Mutations in an antibody Fv against a Ranunculaceae helical-domain protein

A binder at this site must cover exposed aromatic and aliphatic side chains while accommodating the acidic and basic residues among them. Burying the nonpolar surface is generally favorable, but burying a charge without a partner is costly. The target is a bifunctional inhibitor/plant lipid transfer protein/seed storage helical domain-containing protein from Ranunculaceae, possibly a single domain of it. All structures and effects on binding described here come from computation, and none from experiment.

Target sequence: MAMVAIAMVGFFISNNQVLGQPGCSGDFGLLVEPCWNFVSKQGPMVRPSQECCSSVRSVNVGCVCKYMTDKDERVLSMQKIVYVAGFCGRPLAHGSRCGSYRVP

Starting heavy and light variable domains: VH: QVQLQESGPGLVKPSETLSLTCTVSGYSITGRFPWNWIRQPFGKGLEWMGYIYYDGRTRFNPSLKNRVTISRDTSKNQFSLKLSSVTAADTAVYYCARLGILPQFDYWGQGTTVTVSS VL: DIQMTQSPSSLSASVGDRVTITCRASQDTRNLLNWYQQKPGKAPKLLIYYAYLLESGVPSRFSGSGSGTDYTFTISSLQPEDIATYFCQQGYSKPLTFGGGTKLEIK

Predicted starting complex, target first:
Amino acid sequence: MAMVAIAMVGFFISNNQVLGQPGCSGDFGLLVEPCWNFVSKQGPMVRPSQECCSSVRSVNVGCVCKYMTDKDERVLSMQKIVYVAGFCGRPLAHGSRCGSYRVP
Amino acid sequence: QVQLQESGPGLVKPSETLSLTCTVSGYSITGRFPWNWIRQPFGKGLEWMGYIYYDGRTRFNPSLKNRVTISRDTSKNQFSLKLSSVTAADTAVYYCARLGILPQFDYWGQGTTVTVSS
Amino acid sequence: DIQMTQSPSSLSASVGDRVTITCRASQDTRNLLNWYQQKPGKAPKLLIYYAYLLESGVPSRFSGSGSGTDYTFTISSLQPEDIATYFCQQGYSKPLTFGGGTKLEIK
Repeated sequence: MAMVAIAMVGFFISNNQVLGQPGCSGDFGLLVEPCWNFVSKQGPMVRPSQECCSSVRSVNVGCVCKYMTDKDERVLSMQKIVYVAGFCGRPLAHGSRCGSYRVP
Repeated sequence: QVQLQESGPGLVKPSETLSLTCTVSGYSITGRFPWNWIRQPFGKGLEWMGYIYYDGRTRFNPSLKNRVTISRDTSKNQFSLKLSSVTAADTAVYYCARLGILPQFDYWGQGTTVTVSS
Repeated sequence: DIQMTQSPSSLSASVGDRVTITCRASQDTRNLLNWYQQKPGKAPKLLIYYAYLLESGVPSRFSGSGSGTDYTFTISSLQPEDIATYFCQQGYSKPLTFGGGTKLEIK
């Protein structure tokens, strides 16, 4: 299924949508509520809900991973984010990074 | 380094539209964080009004949804608030703020007072 | 909406005192609970995020604790520059909501 962002302006934003990869800053704001139980350091690693996966598919997780800070990693499990991305159909490339975590 | 600055009229007549602009320096509003408006009536608590993402998606406090518009001008690195049909109850200090991913308000403007009066 | 009930609404204490402020949420906030300091005429400043983590540059006399619906903010030894109003804020669910504030004064 081709994404609207690819078709209209590809992976582009408004008049900036032809500039390459979309920005990813807002993407984490969309993840917190639906995905918190699946990506926080609290609790076990579990399969994400359909609601969480819908949010994951609407964001650029690779970009979000690139800009993770030490503060983020104190609270969020990079390993769980990588797992959730893969489960939801947005697998991260082998050898890439999510914050300080290297994707196996 | 990241700085936010509110601007706009300090006095608005009842039933008119309050309009404010936040100018951001040291960080692009098309970056990773939502940009917010928060208000504080004198001597009272803080009320989150809503935010806007780089791509124009917005989310508003349901208590204000029918009256609030948040927009942006990426070429000026600015985002703006419009609050329609104001009354004396809308008299407050208005802040713009950046929302981090955990989510926490990590940078704030200095605030601007808006008084709604005849 | 998650309502945040903060107590006390005001507090007077002496320099060197231990100060404790509480915040109760109407629902579990998953430790997505932040504390802000607001000095007179100034914008709020983030002190603590995720219930207990200190923001960079914040003195260690400030701390947070709690979980679920009950959270506590503590100043271990009150300093004159700590005169301010303190707010909690939950980040778990929209709308984002703040406690009513605690005005802290020096005796």

Numbering is sequential along each chain. Each mutant is made from the parent, the best design so far, and compared with it. Initially, heavy R32, Y53, I101 and L102 meet the target around F28, L30, Y67, D72 and V75. The light chain covers target W36 and makes polar contacts that include target E33, K71 and R74.

The first mutant changes heavy L to P at position 102, light Y to F at 50 and light L to Y at 54. Predicted affinity is lower. In CDR-H3, P102 keeps the contact with target V75 and adds W36, but the pose shifts. In CDR-L2, F50 lacks the hydroxyl that hydrogen-bonded to target Q42 and no longer rests against W36, which may explain the decline. Light 54 makes no steady contact in either form.

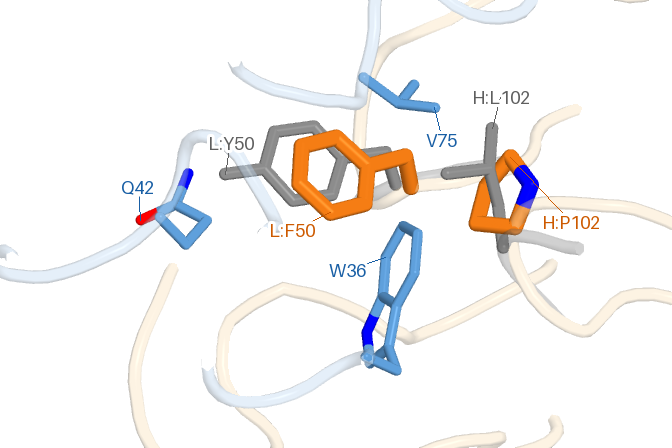
Light Y50F and heavy L102P near target W36, Q42 and V75, with the old binder laid onto the new pose and old side chains gray, new ones orange and target residues blue. These views use one predicted model apiece and draw its polar contacts as dashes; the text goes by what most predictions agree on, which may be fewer bonds.

Changing heavy L to D at 102, light Y to N at 50 and light E to M at 55 gives much lower predicted affinity. No reliable pose emerges. The mutations put a carboxylate where leucine met target V75, remove a ring from target W36 and take away the acid paired with target K71. Any of these could be responsible.

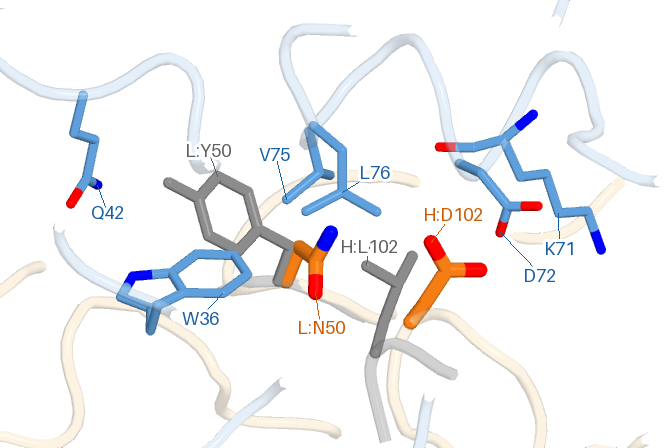
Heavy L102D and light Y50N laid onto the parent's pose, near target W36, Q42, D72 and V75.

With heavy D to E at 55, light E to I at 55 and light Y to I at 92, predicted affinity is again far lower. The complex cannot be modelled with confidence. In the parent, heavy D55 has no steady contact and light Y92 only grazes target E33 and W36, so loss of the salt bridge between light E55 and target K71 is the likeliest cause.

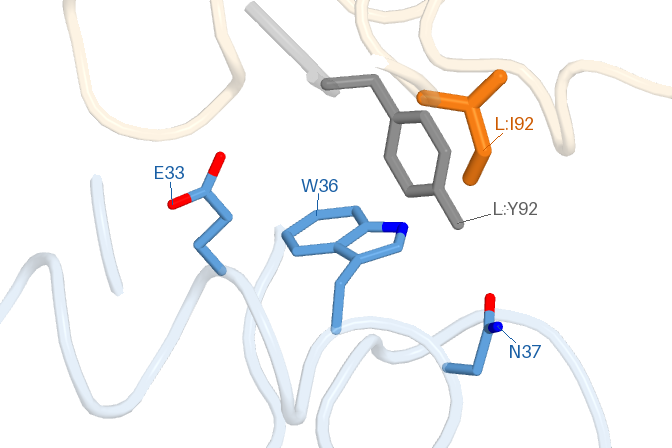
Light Y92I beside target E33, W36 and N37.

Mutant 4 carries three heavy mutations: Y to M at 53, D to S at 55 and Q to E at 104. Predicted affinity is much higher, and this becomes the parent. Q104 had no steady contact, whereas E104 lies against target K71 and gives it a second salt bridge. In CDR-H2, M53 contacts target D27 where tyrosine met L30. S55 makes no steady contact, but removing an acid near target D27 may ease repulsion. Heavy L102 also gains contact with target D72, and light Y92 with E33. The new ion pair is an attractive explanation, though it is not tested alone.

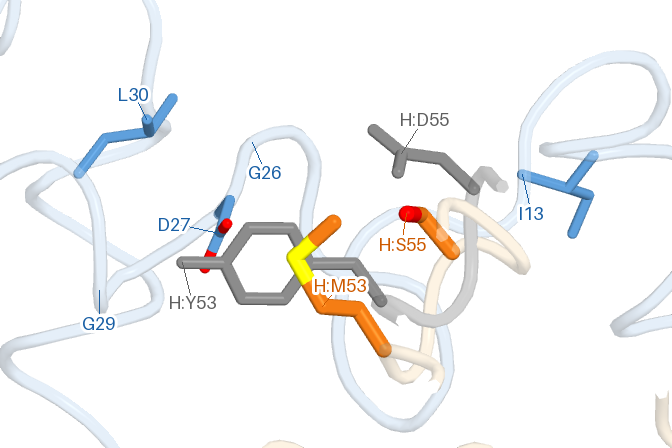
Heavy Y53M and D55S near target G26, D27, G29 and L30.

Heavy R to V at 57, heavy D to Y at 106 and light E to G at 55 together lower predicted affinity sharply. The binder has no dependable placement. Heavy R57 was only marginally in touch with target D27 and L30, as was heavy D106 with K71. Two acids near that lysine disappear at once, and heavy E104 apparently cannot compensate for the combined changes.

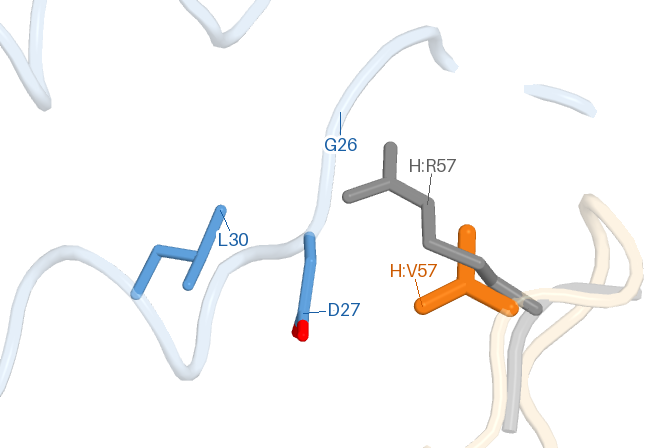
Heavy R57V laid onto the parent's pose, near target G26, D27 and L30.

Predicted affinity for the combination of heavy G to L at 31, light L to F at 32 and light Y to K at 49 is much lower. Here too the pose is unresolved. Light Y49, a framework residue, lay along target K71 and hydrogen-bonded to R74, so a lysine there would plausibly be repelled. The other mutations add bulk near target P22 and W36.

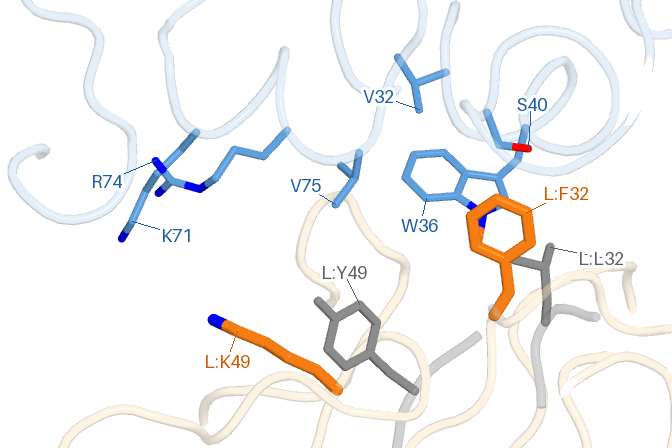
Light L32F and Y49K near target V32, W36, K71 and R74.

Two heavy mutations, M to L at 53 and P to V at 103, give far lower predicted affinity. L53 still contacts target D27, but V103 gives up the proline's contact with target V32 and only brushes G29. The pose shifts, and neighboring heavy L102 loses target K71, D72 and L76. This suggests that the proline ring holds CDR-H3 in a shape that seats the leucine.

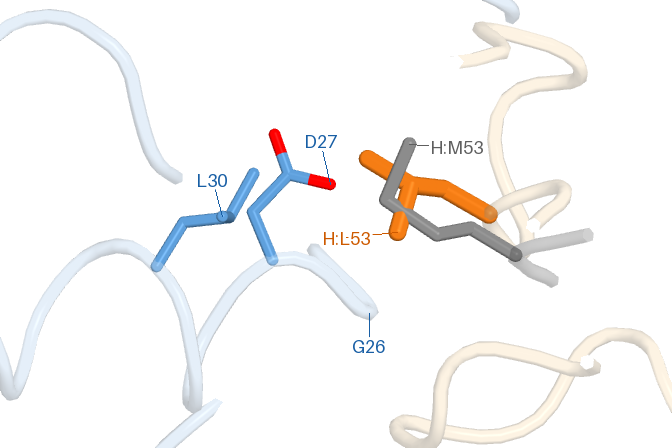
Heavy M53L beside target G26, D27 and L30.

Mutant 8 combines heavy S to K at 28, light Y to F at 49 and light S to E at 93, and its predicted affinity is much lower. Heavy 28 stays out of steady contact. F49 remains against target K71 but cannot hydrogen-bond to R74. In CDR-L3, E93 loses the serine's hydrogen bond to target E33 and may be repelled by that acid. Heavy P103 also leaves target V32.

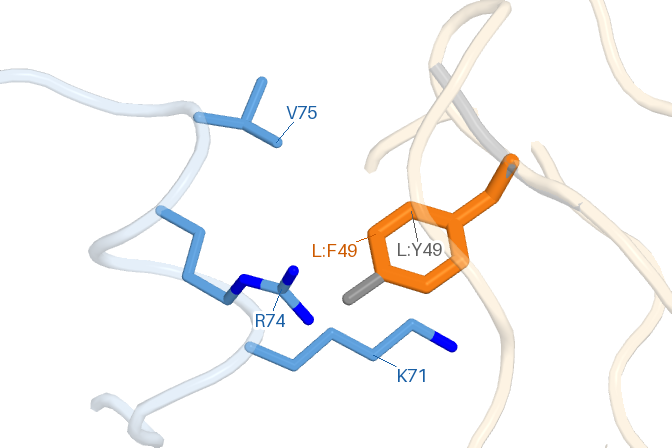
Light Y49F near target K71, R74 and V75, with the old binder laid onto the new pose.

When heavy T to S at 30 accompanies light L to F at 32, predicted affinity is far lower. S30 loses only glancing contacts with target P22 and G23, and F32 still meets target W36. However, heavy L102 loses target D72 and L76, and heavy P103 loses V32, despite a new salt bridge from light K94 to target E33. The larger ring may crowd CDR-H3 out of place.

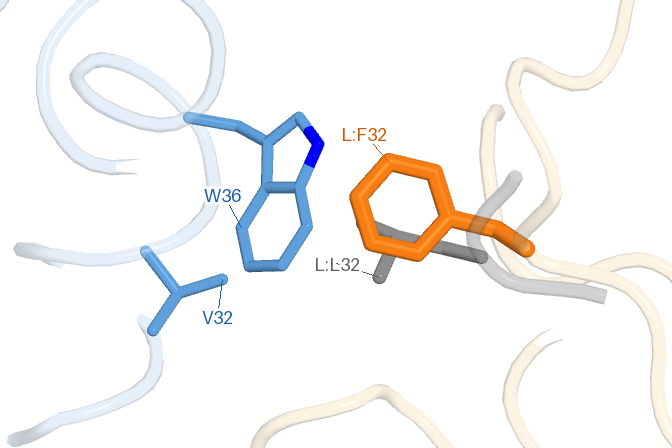
Light L32F beside target V32 and W36.

Heavy T to A at 30 with heavy Y to W at 51 yields higher predicted affinity, and both mutations are carried forward. A30 makes no steady contact, so the threonine's marginal ones appear dispensable. W51 reaches target G29, where tyrosine had no steady partner. Heavy I101 gains target L76, while heavy Y54 loses G26. The added packing may account for the gain.

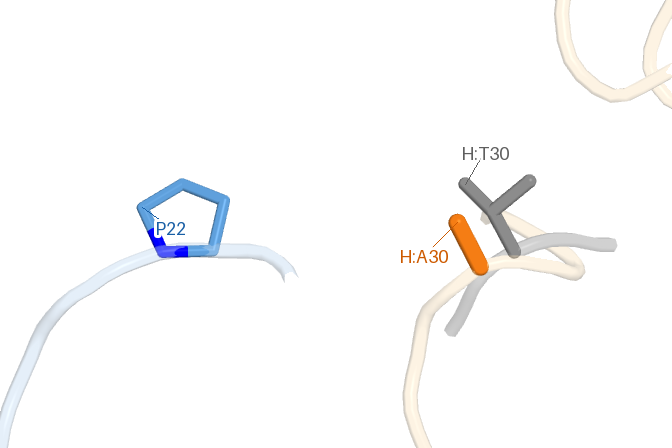
Heavy T30A near target P22.

The next mutant has heavy S to N at 55, heavy R to T at 57 and light Y to V at 50. It is much lower in predicted affinity. In this parent, S55 hydrogen-bonds to target D27 and R57 forms a salt bridge with it, and neither replacement keeps a steady contact. V50 retains target W36 and V75 but not the hydrogen bond to Q42. Heavy I101 loses target M68 and L76, and heavy W51 loses G29. New contacts from heavy Y54 and R59 evidently do not offset these losses.

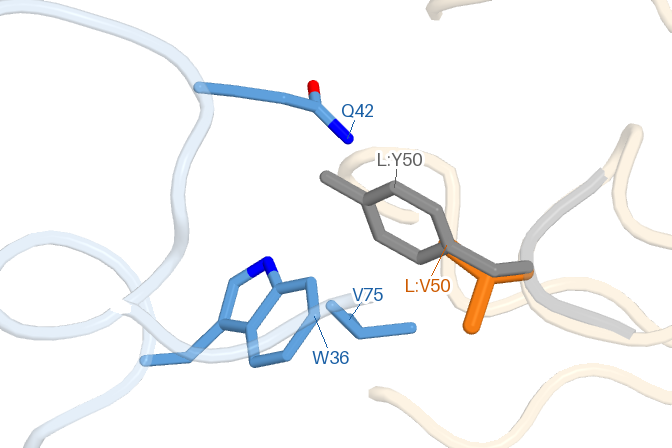
Light Y50V near target W36, Q42 and V75, with the old binder laid onto the new pose.

Light R to W at 30 and light S to N at 93 leave predicted affinity far lower. In CDR-L1, W30 keeps the arginine's packing against target W36, adds a backbone hydrogen bond there and reaches N37. N93 preserves the hydrogen bond to target E33. Heavy I101 loses target L76, but the contacts do not explain so large a drop.

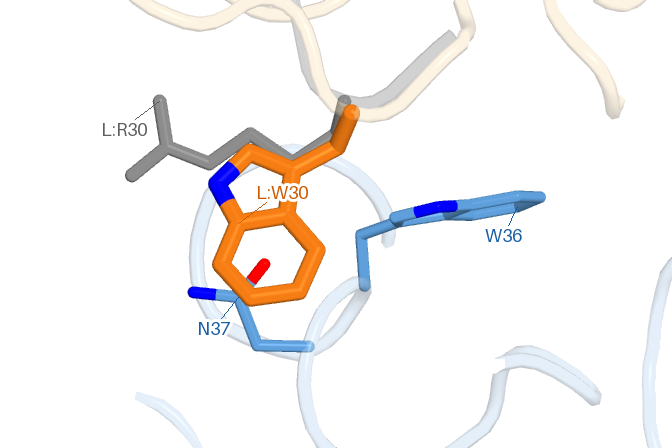
Light R30W beside target W36 and N37.

Mutant 13 changes heavy R to W at 32, P to G at 34 and W back to Y at 51. Predicted affinity is higher, making this the new parent. In CDR-H1, R32 lay against target Y67, hydrogen-bonded to its backbone and formed a salt bridge with D72. W32 trades those polar bonds for a broad nonpolar patch of target F28, C63, V64 and Y67, which suits an indole ring. G34 just reaches target F28 and may let the loop adjust. Y51 now hydrogen-bonds to target D27, while heavy M53 gains F28 and heavy Y54 gains S25 and G26. Contacts from heavy M53 to target L30 and heavy I101 to L76 are lost. The benefit cannot be assigned to one mutation.

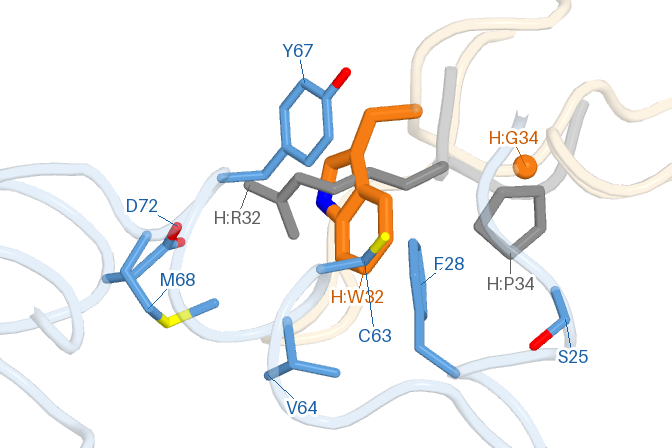
Heavy R32W and P34G near target F28, C63, V64, Y67 and D72.

With heavy G to S at 31, heavy Y to L at 54 and light Y to D at 92, predicted affinity is much lower. Y54 covered target C24, G26 and F28 and hydrogen-bonded to the S25 backbone, whereas L54 keeps only C24. D92 loses the tyrosine's packing and backbone hydrogen bond at target E33, and brings a like charge near it. Although S31 gains a backbone hydrogen bond with target Y67, adjacent heavy W32 loses F28, C63 and V64. New hydrogen bonds from light R30 seem a poor exchange for this aromatic packing.

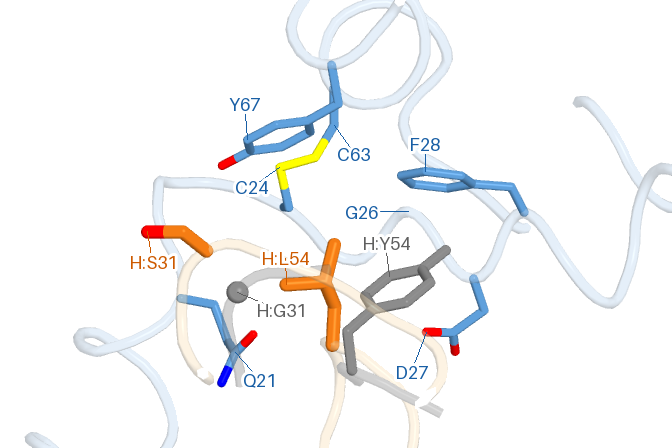
Heavy Y54L and G31S near target C24, G26, F28 and Y67.

Heavy F to I at 33, heavy L to K at 102 and light Y to D at 92 produce far lower predicted affinity. No credible pose is found. F33 only skimmed target F28, but L102 sat among target K71, D72, V75 and L76. A lysine there would probably bury its charge against nonpolar groups, and D92 again introduces an acid near target E33.

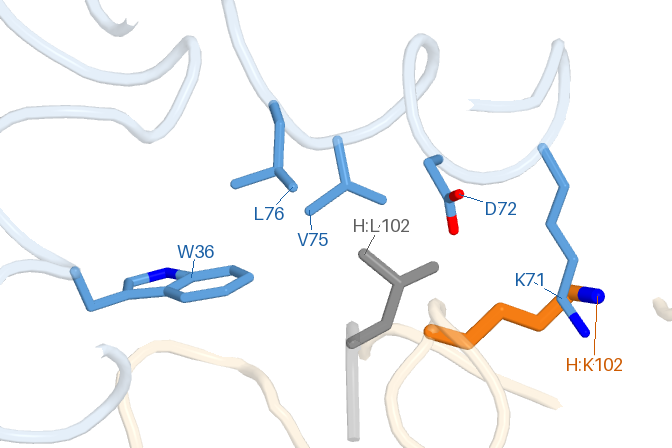
Heavy L102K laid onto the parent's pose, among target K71, D72, V75 and L76.

For heavy R to Y at 57, heavy L to A at 102 and light L to R at 32, predicted affinity is also much lower. Alanine seems too small for the leucine's site and merely grazes target W36 and V75. Y57 meets target L30 in place of G26 and D27, while light R32 stays against target W36. The pose shifts, and heavy W32, Y51 and Y54 each lose a contact. New salt bridges to target K71 and E33 do not rescue the mutant.

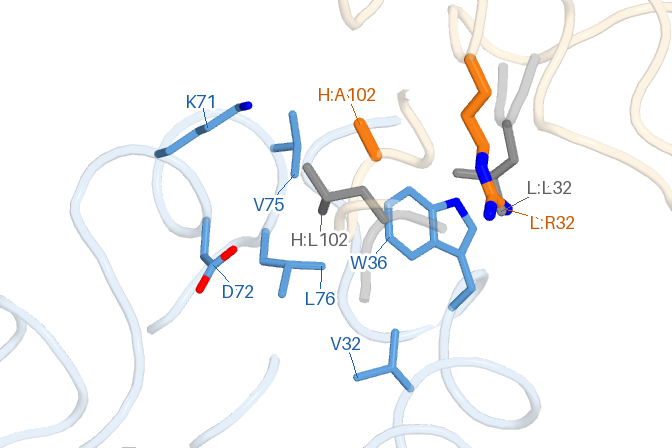
Heavy L102A and light L32R near target W36, K71, V75 and L76.

Mutant 17 pairs heavy E to D at 104 with light Y to F at 49 and light S to A at 93. Predicted affinity is essentially unchanged, and the parent is retained. D104 keeps the salt bridge to target K71 and avoids the glutamate's close approach to the like charge of target D72. F49 keeps target K71 and adds V75. The hydrogen bonds to target R74 and E33 are lost, so neither seems essential here. The glutamate at light 93 therefore becomes the stronger suspect in mutant 8, although the parents differ.

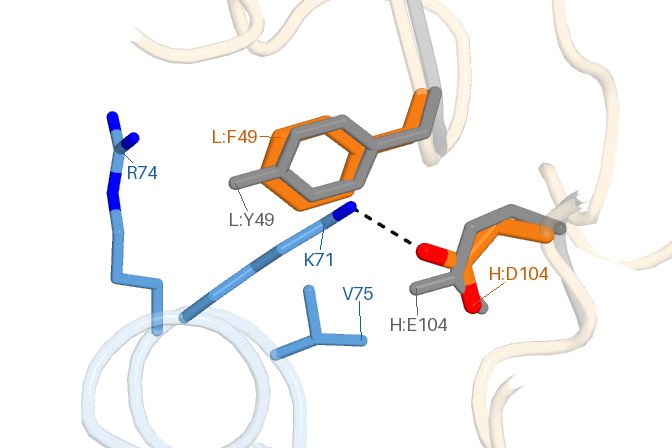
Light Y49F and heavy E104D near target K71, R74 and V75.

Changing heavy Y to I at 54, heavy R to H at 59 and light Y to H at 49 lowers predicted affinity. I54 contacts target C24, S25 and G26 but loses F28 and the backbone hydrogen bond. H59 retains little of the arginine's contact with target L30, and H49 keeps target K71 without bonding to R74. Heavy S55 and R57 take over target D27 from heavy Y51, and heavy W32 loses target C63. Reduced packing around target F28 is a plausible cause.

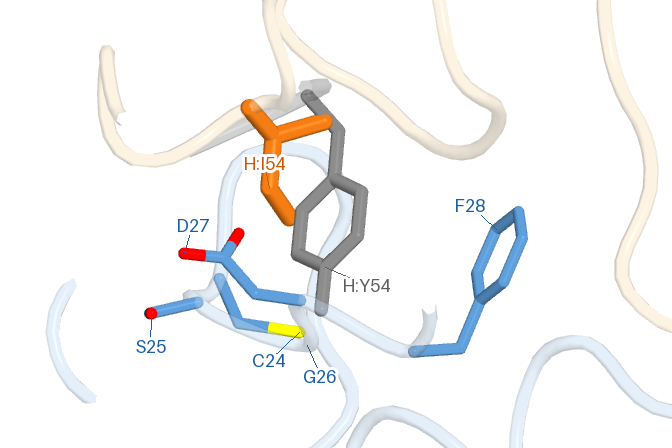
Heavy Y54I beside target C24, S25, G26, D27 and F28.

The best design is mutant 13, with a confidently modelled interface and much higher predicted affinity than the start. Its light chain is unchanged, and its heavy chain carries T to A at 30, R to W at 32, P to G at 34, Y to M at 53, D to S at 55 and Q to E at 104.

Final sequences: VH: QVQLQESGPGLVKPSETLSLTCTVSGYSIAGWFGWNWIRQPFGKGLEWMGYIMYSGRTRFNPSLKNRVTISRDTSKNQFSLKLSSVTAADTAVYYCARLGILPEFDYWGQGTTVTVSS VL: DIQMTQSPSSLSASVGDRVTITCRASQDTRNLLNWYQQKPGKAPKLLIYYAYLLESGVPSRFSGSGSGTDYTFTISSLQPEDIATYFCQQGYSKPLTFGGGTKLEIK

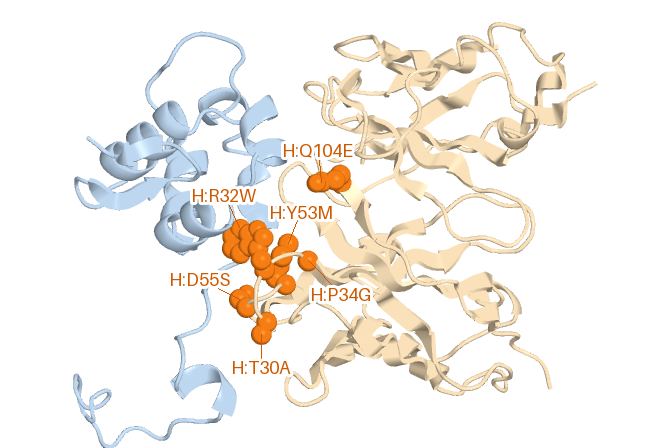
The final complex, with the target pale blue, the binder pale orange and side chains that differ from the start shown as orange spheres.

The predictions favor a binder that fills the target's nonpolar patches and pairs K71 with acids, although every inference rests on mutations made in combination. They favor tryptophan at heavy 32 against target F28, C63, V64 and Y67, and tyrosine at heavy 54 along target C24 to F28. Heavy 102 suits leucine against target V75 and L76, supported by proline at heavy 103. Target K71 is best served by glutamate at light 55, an acid of either length at heavy 104 and an aromatic ring at light 49. Target D27 suits hydrogen-bond donors or a positive charge in CDR-H2, and target W36 suits the existing light R30, L32 and Y50. The predictions argue against charged or small residues at heavy 102, acids at light 92 or 93 near target E33, lysine at light 49, and bulkier side chains at light 30 or 32.